The target is an LTXXQ motif family protein from Bowmanella.

Target sequence: MRSFAKKLLLPLTIGLSLSAAVQAKEPPRGPMFKMFDELQLSAQQRQDIRTLFKQGREDRQVFRQDGQLLREQKQAVIEAADWDQQAALALLSEEMTARRAAMWARAQMDQAVWNLLTESQREVWAEMQEEGFDRPERTPFNGRWLRKLDLNEAQQQALSELQAQAKMSREKNQDIRERFAEQQLALIEQGGLTEQAWTSLYEQYQSQFQAAALEGLKQRHGFYHLLTAEQQAKLEQFKQRHKARKDRSHPGRLRQ

Starting nanobody sequence: QVQLQESGGGLVQAGGSLRLSCAASGSDIILKPAGWYRQAPGKQRELVAHSTSRGRAEYADSVKGRFTISRDNAKNTVYLQMNSLKPEDTAVYYCNADIKRYGGGADEYWGQGTQVTVSS

Co-folded model of the target and the binder:
Amino acid sequence: MRSFAKKLLLPLTIGLSLSAAVQAKEPPRGPMFKMFDELQLSAQQRQDIRTLFKQGREDRQVFRQDGQLLREQKQAVIEAADWDQQAALALLSEEMTARRAAMWARAQMDQAVWNLLTESQREVWAEMQEEGFDRPERTPFNGRWLRKLDLNEAQQQALSELQAQAKMSREKNQDIRERFAEQQLALIEQGGLTEQAWTSLYEQYQSQFQAAALEGLKQRHGFYHLLTAEQQAKLEQFKQRHKARKDRSHPGRLRQ
Amino acid sequence: QVQLQESGGGLVQAGGSLRLSCAASGSDIILKPAGWYRQAPGKQRELVAHSTSRGRAEYADSVKGRFTISRDNAKNTVYLQMNSLKPEDTAVYYCNADIKRYGGGADEYWGQGTQVTVSS
């Protein structure tokens, strides 16, 4: 549910700095334009927040390079004929270390934003964070492109079973992430976000995060090997075409 | 299956009060932001009051000081206390809320509406 102001009237404000936005390789993290509108930020607050996001963008670029290597390594585990759980765990342990650092950097940025806000703005900001937790989940391993793979009846049944399992896993994992995010938000609101407090919170969830990542990777392995080699090649072609569209625009999430 | 059910409407004299209730029902659900809309005959539906999940309330100018929105999250229910009612408040009142299923995202729901009639 959107805020009261959004339900009454959506401003048609269009940012004029489109050339700067066009030069970015990825969309800005989070909805900065939404934050500026809903919080009614002062000019000074906007300036300070832009500086924070610029610094965070530089930090994300480092994490993005690490993410590319890990994606390649995970794809190799997925493509291997046999599931190699020990190799998967090793990669996911590396991924969790990088993700932990990124998550802490994000929490620090959220605290820095919080510190710039007035009390009334903080209440709206917290509500925006909570609304972000409530986005509908997509069904895993689903899409109209599946029809183009020409799955036989045995493959369709196996896919249906995988989809059901993956949906249950995603719902459970969303609850885990939401509980973590709610407690992190509470630390920020109470003025208790220190590295020690955050580390203690993260460690309460670390094994669940790792179990979720392992389960997801194993499901991707199962999906890949449900397909024939010809179907795997078609899937790769669809992924490359889909990635190219997303890189040029934001077709699904930002369309109205 | 998730539903919103309004209650508490009726006929009341000007200056009177009514309390509307909107209860969300379903297994393993959480009531998120919720509000009340109204639609008088021949007019467009308008927002009356809105409550965030945290209970922060916002009101249309026409009802400020007379209406109070509140919520009971344990019962997944939102209320609209309407005091000092005027004939201009006559309308069908609709509940609108985001409802989250445990393990899923939140979706928007509407109630079927309850009639409020304020006589002179």

All structures and binding outcomes described here were computed, and none was measured in an experiment.

## Step 1: A97T

A97T, in the binder's CDR3 (numbered sequentially along the chain), lowered predicted affinity. Ala97 had no stable target contact and the variant could not be placed reliably, so the contacts left the loss unexplained.

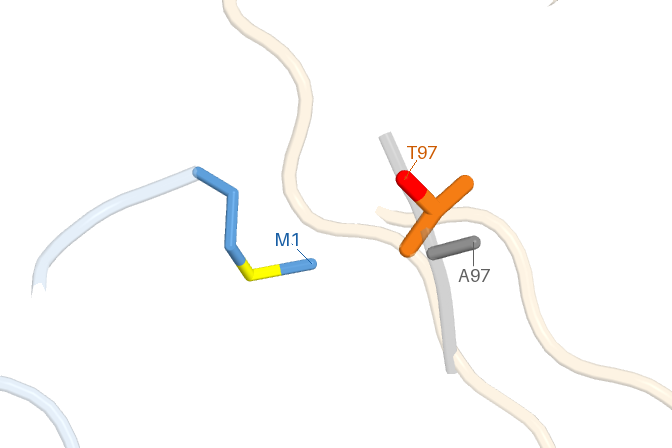
A97T is overlaid on the earlier pose near target Met1, with the old side chain gray, the new one orange and the target blue. Dashes in these pictures mark polar contacts in a single prediction; the discussion ignores those that don't recur across predictions.

## Step 2: R56E

The calculation disfavored R56E in CDR2. Arg56 had formed a salt bridge with target Glu127. The variant had no dependable pose, plausibly because reversing the charge turned attraction into repulsion.

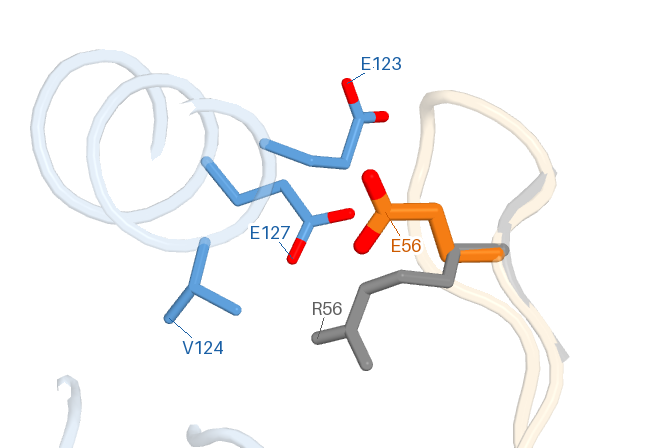
R56E is overlaid on the earlier pose beside target Glu123, Val124 and Glu127.

## Step 3: E58L

Predicted affinity was lower with E58L in CDR2. Glu58 had only grazed target Phe4. Although leucine can pack well against an aromatic ring, no convincing complex emerged.

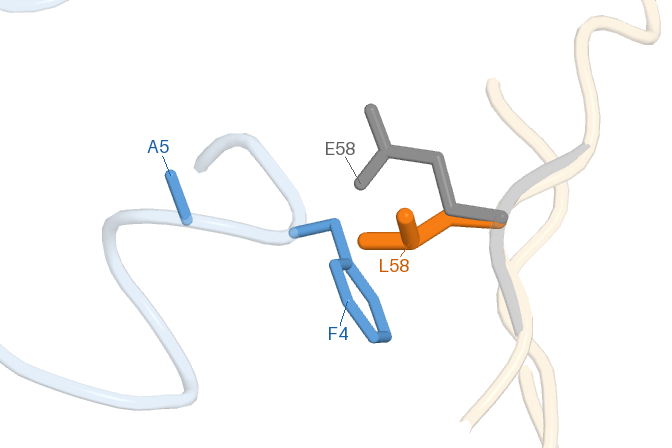
E58L is overlaid on the earlier pose near target Phe4 and Ala5.

## Step 4: G105D

G105D in CDR3 was disfavored. Gly105 had brushed target Asp134, Arg135, Pro136 and Gln174, whereas the variant's placement was uncertain. The loop may have needed glycine's small size or flexibility.

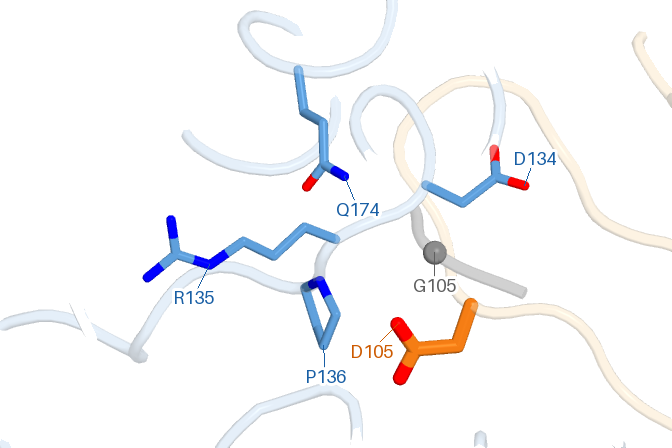
G105D is shown with target Asp134, Arg135, Pro136 and Gln174.

## Step 5: K100Q/G105M/A106S

The CDR3 edits K100Q/G105M/A106S gave lower predicted affinity and no reliable pose. Lys100 had formed salt bridges with target Asp134 and Glu178, Gly105 had skimmed the target loop, and Ala106 had packed against Asp134 and hydrogen-bonded to it, backbone to backbone. Neutral glutamine cannot form salt bridges, but no single edit could be blamed.

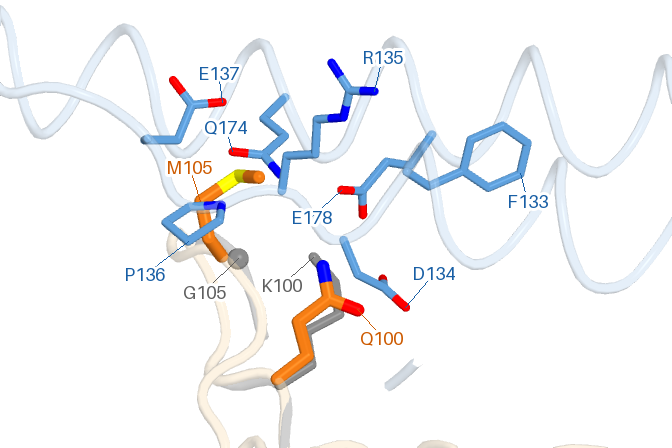
K100Q/G105M is overlaid on the earlier pose near target Asp134, Pro136 and Glu178.

## Step 6: Y102N

Y102N in CDR3 left predicted affinity about unchanged and was not kept. Tyr102 had rested against target Asp175 and hydrogen-bonded to Arg179. Asn102 made no lasting contact, suggesting that those interactions had contributed little.

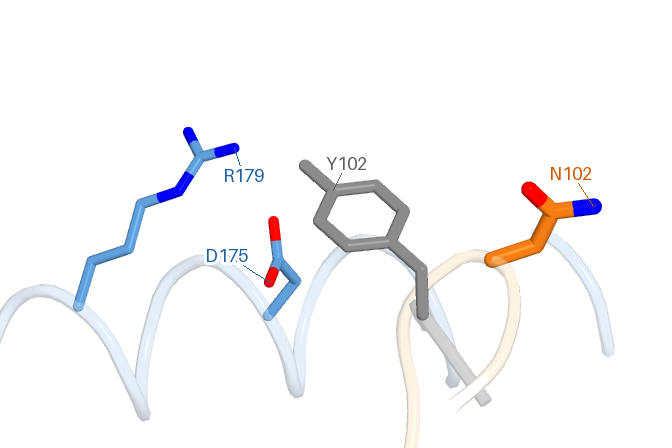
Y102N is shown with target Asp175 and Arg179.

## Step 7: P33L/D98V/Y102N

The calculation disfavored P33L/D98V/Y102N and could not place it with confidence. Pro33 in CDR1 had lightly touched target Glu131, and Asp98 in CDR3 had grazed target Arg2. Since Y102N alone was neutral, one or both hydrophobic replacements probably contributed.

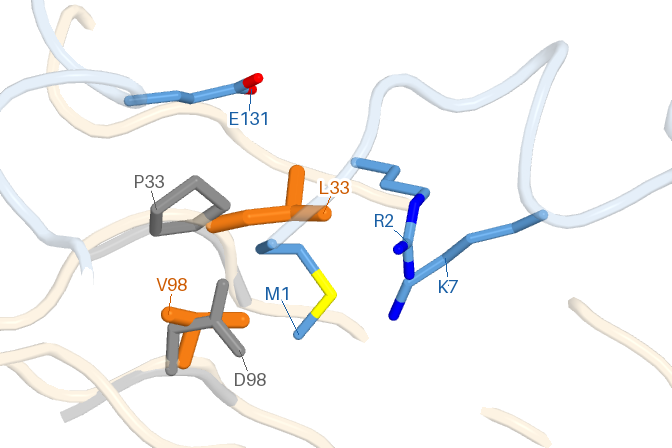
P33L/D98V is overlaid on the earlier pose near target Arg2, Lys7 and Glu131.

## Step 8: T52Y

With T52Y in CDR2, predicted affinity stayed about level, and the starting design remained the current lead. Thr52 had packed against target Glu127 and hydrogen-bonded to it. Tyrosine kept the packing and reached target Arg2, perhaps offsetting the lost bond.

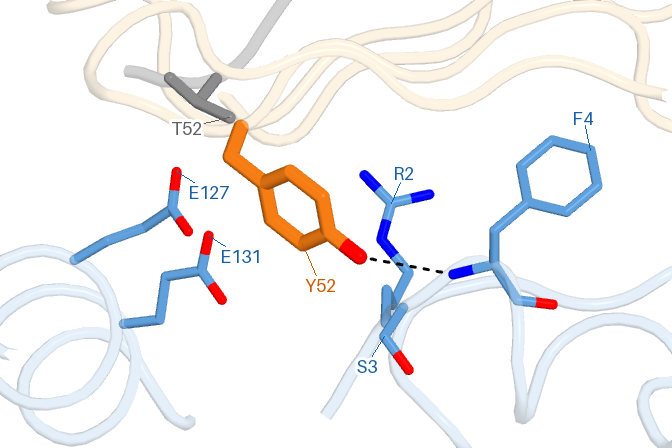
T52Y is shown with target Arg2, Phe4, Glu127 and Glu131.

## Step 9: Y102R

Predicted affinity was much higher with Y102R, which became the current lead. Like tyrosine, arginine lay against target Asp175, but it added salt bridges to Glu178 and Glu182. These acids apparently outweighed repulsion from nearby target Arg179. The pose also shifted, and binder Lys100 gained a hydrogen bond to the backbone of target Phe133. A position that had looked dispensable in step 6 thus had room to improve.

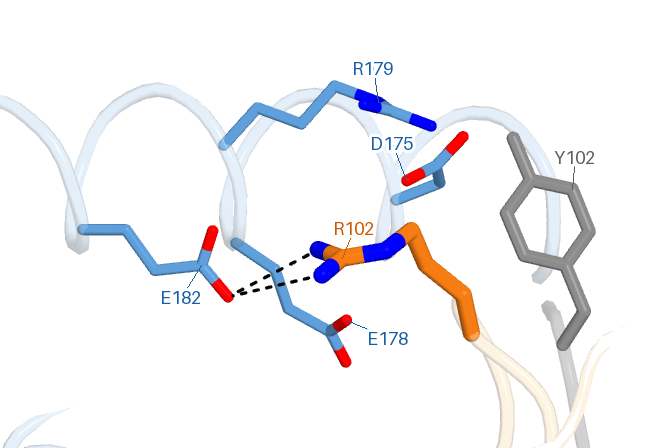
Y102R is shown with target Asp175, Glu178, Arg179 and Glu182.

## Step 10: T52I

T52I, made on the new lead, was disfavored. Isoleucine packed against target Leu8 and Glu127 but lacked threonine's hydrogen bond. The binder moved, and its Ser53 gained hydrogen bonds to Glu127, while its Arg54 and Arg56 lost salt bridges to target Glu123 and Glu127, respectively. Since tyrosine had been tolerated, this rearrangement may have mattered more than the missing threonine bond.

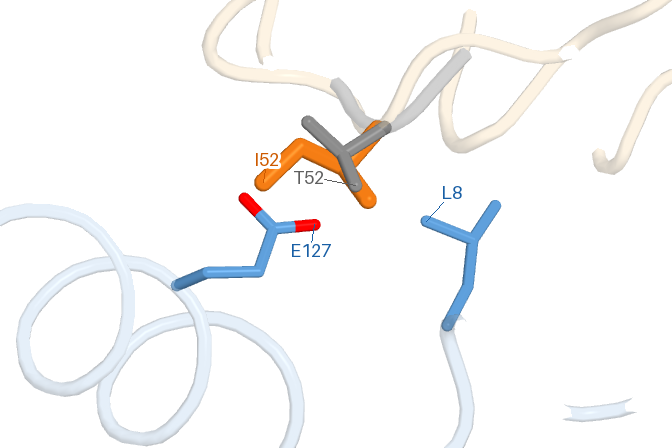
T52I is shown with target Leu8 and Glu127.

## Step 11: P33K/E58H/A106R

P33K/E58H/A106R lowered predicted affinity sharply. In the current lead, Glu58 packed against target Phe4 and hydrogen-bonded to its backbone. Neither His58 nor Lys33 held a contact, while Arg106 traded alanine's backbone bond for salt bridges to target Glu131 and Asp134. In the shifted pose, binder Asn96 and Lys100 lost hydrogen bonds to target Lys7 and Phe133. The new salt bridges evidently did not compensate for the combined losses.

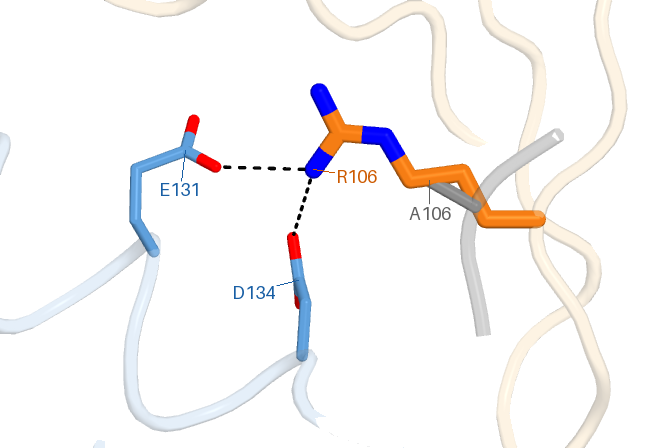
A106R is shown with target Glu131 and Asp134.

## Step 12: E58M

The calculation strongly disfavored E58M. Methionine lay against target Phe4 and Leu8 but gave up the hydrogen bond to the Phe4 backbone, and binder Arg54 lost its salt bridge to target Glu123. Hydrophobic packing seemed a poor substitute for glutamate's polar contact.

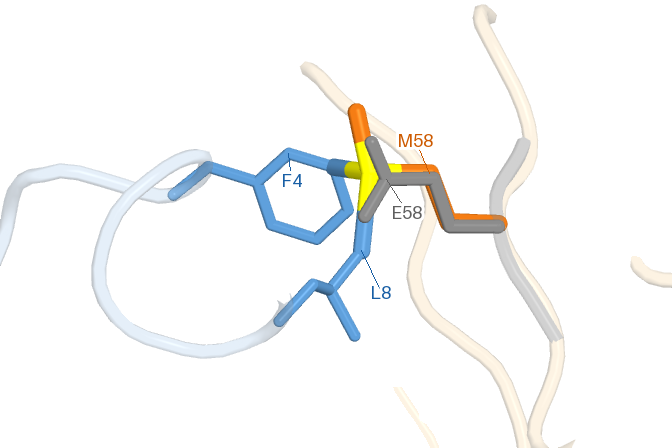
E58M is shown with target Phe4 and Leu8, the old binder overlaid on the new pose.

## Step 13: E58V

Predicted affinity was far lower with E58V. The pose shifted, and valine contacted target Leu8 instead of Phe4. Every replacement for Glu58 had now been disfavored, suggesting that its carboxylate mattered, although the backbone bond could not explain step 3, when it had not yet formed.

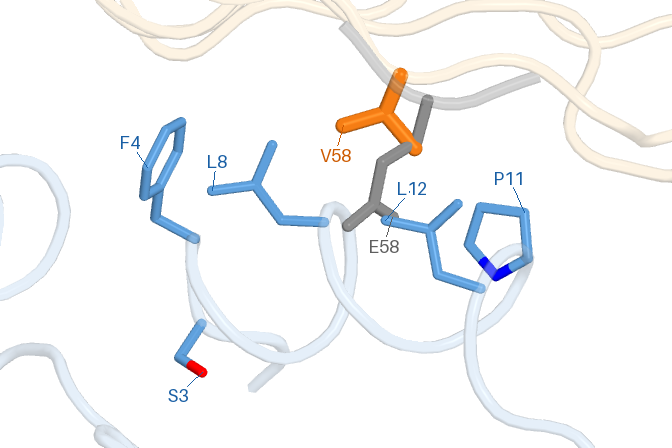
E58V is shown with target Phe4, Leu8, Pro11 and Leu12.

## Step 14: G105F

G105F reduced predicted affinity. Where glycine had only skimmed the target loop, phenylalanine packed against Pro136, but binder Glu58 lost its packing with target Phe4. As with aspartate, adding a side chain here may have constrained CDR3.

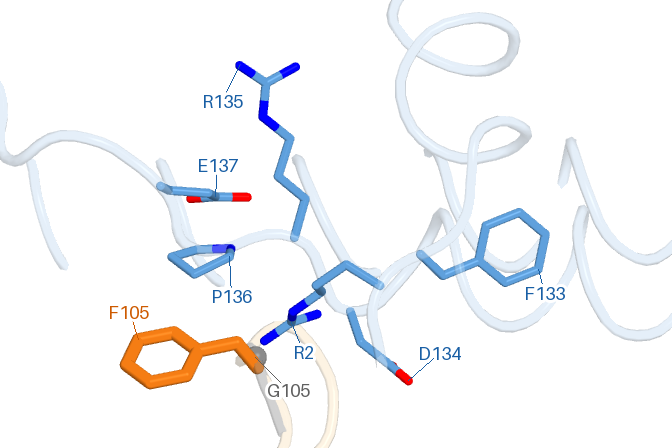
G105F is shown with target Arg2 and Phe133 through Glu137.

## Step 15: G103M

G103M in CDR3 was heavily disfavored. The Gly103 backbone had hydrogen-bonded to target Glu178. Methionine leaned on target Lys172 instead, and binder Lys100 lost its bond to target Phe133. Glycine probably allowed a loop shape that supported both bonds.

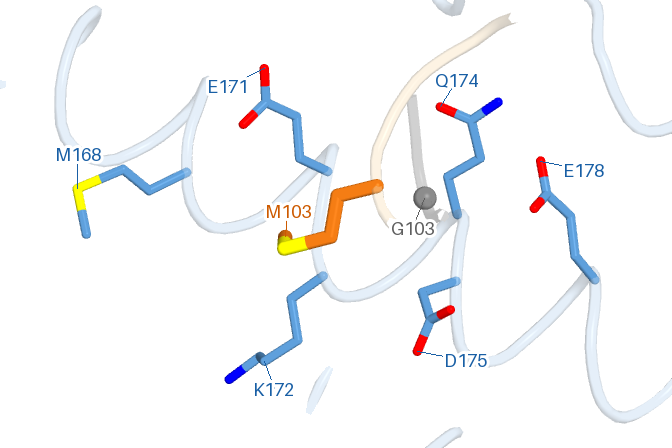
G103M is shown with target Lys172, Asp175 and Glu178.

## Step 16: T52K/N96E/R102K

Predicted affinity fell steeply with T52K/N96E/R102K. In a shifted pose, Lys52 touched target Glu127 without threonine's hydrogen bond, and Glu96 lost asparagine's bond to target Lys7. Lys102 merely grazed target Asp175, without arginine's salt bridges. Positive charge alone may not suffice at position 102, though the accompanying edits prevented a firm conclusion.

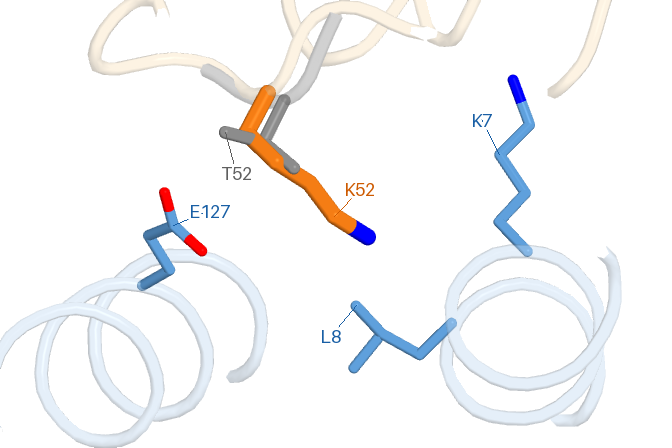
T52K is shown with target Lys7, Leu8 and Glu127.

## Step 17: I30F/G104R/D107Y

The calculation favored I30F/G104R/D107Y, making it the current lead. In CDR3, Gly104 had brushed target Phe133 and Glu178, whereas Arg104 packed against target Glu171 and formed a salt bridge with it. Tyr107 met target Pro136, where aspartate had made no stable contact. Position 30 in CDR1 held no contact before or after.

As the pose shifted, binder Lys100 exchanged its bond to target Phe133 for a salt bridge to Glu182, and binder Ala106 lost its packing with target Asp134. Both the added charge pairing and the ring against proline plausibly helped, but no edit was tested alone.

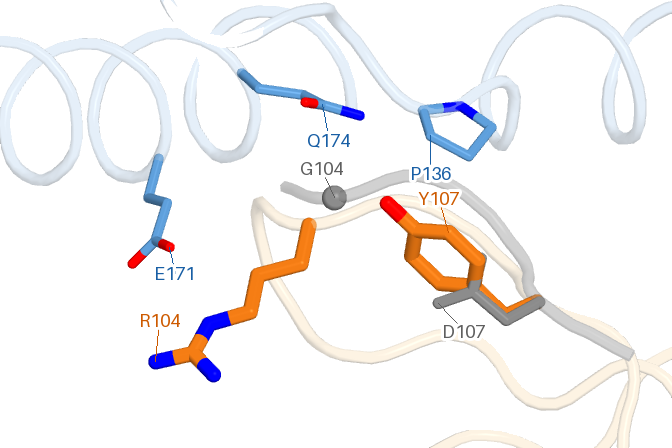
G104R/D107Y is shown with target Pro136, Glu171 and Gln174, the old binder overlaid on the new pose.

## What the target wants from a binder

The best design carried I30F/Y102R/G104R/D107Y. Its predicted affinity was much higher than the starting nanobody's, and its interface was modelled with moderate confidence.

Final sequence: QVQLQESGGGLVQAGGSLRLSCAASGSDIFLKPAGWYRQAPGKQRELVAHSTSRGRAEYADSVKGRFTISRDNAKNTVYLQMNSLKPEDTAVYYCNADIKRRGRGAYEYWGQGTQVTVSS

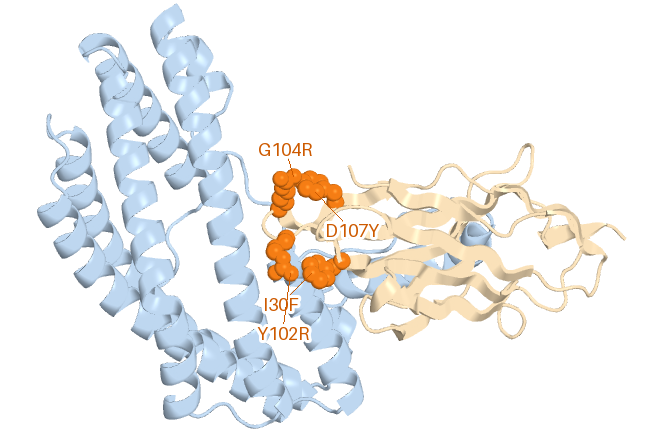
The final complex shows the target in pale blue and the binder in pale orange, with changed side chains as orange spheres.

The predictions favored long, positive side chains facing the target's acidic helices and loop. In CDR2, Arg54 paired with target Glu123, Glu130 and Glu189, while Arg56 and the small, polar Thr52 held target Glu127. Binder Lys32 and Lys100 shared target Asp134, with Lys100 also reaching Glu178 and Glu182. Arginine at binder position 102 was the only gain isolated to one edit, and it finished paired with target Asp175. Binder Arg104 met target Glu171, the Ala106 backbone bonded to target Asp134, and aromatic Tyr107 rested on target Pro136.

The predictions argued against an acid at binder position 56 and against replacing Gly103 or Gly105. They also favored keeping binder Glu58, although its earlier partner, target Phe4, lay outside the final interface. Added hydrophobic contact was no reliable gain, particularly when it displaced hydrogen bonds or salt bridges.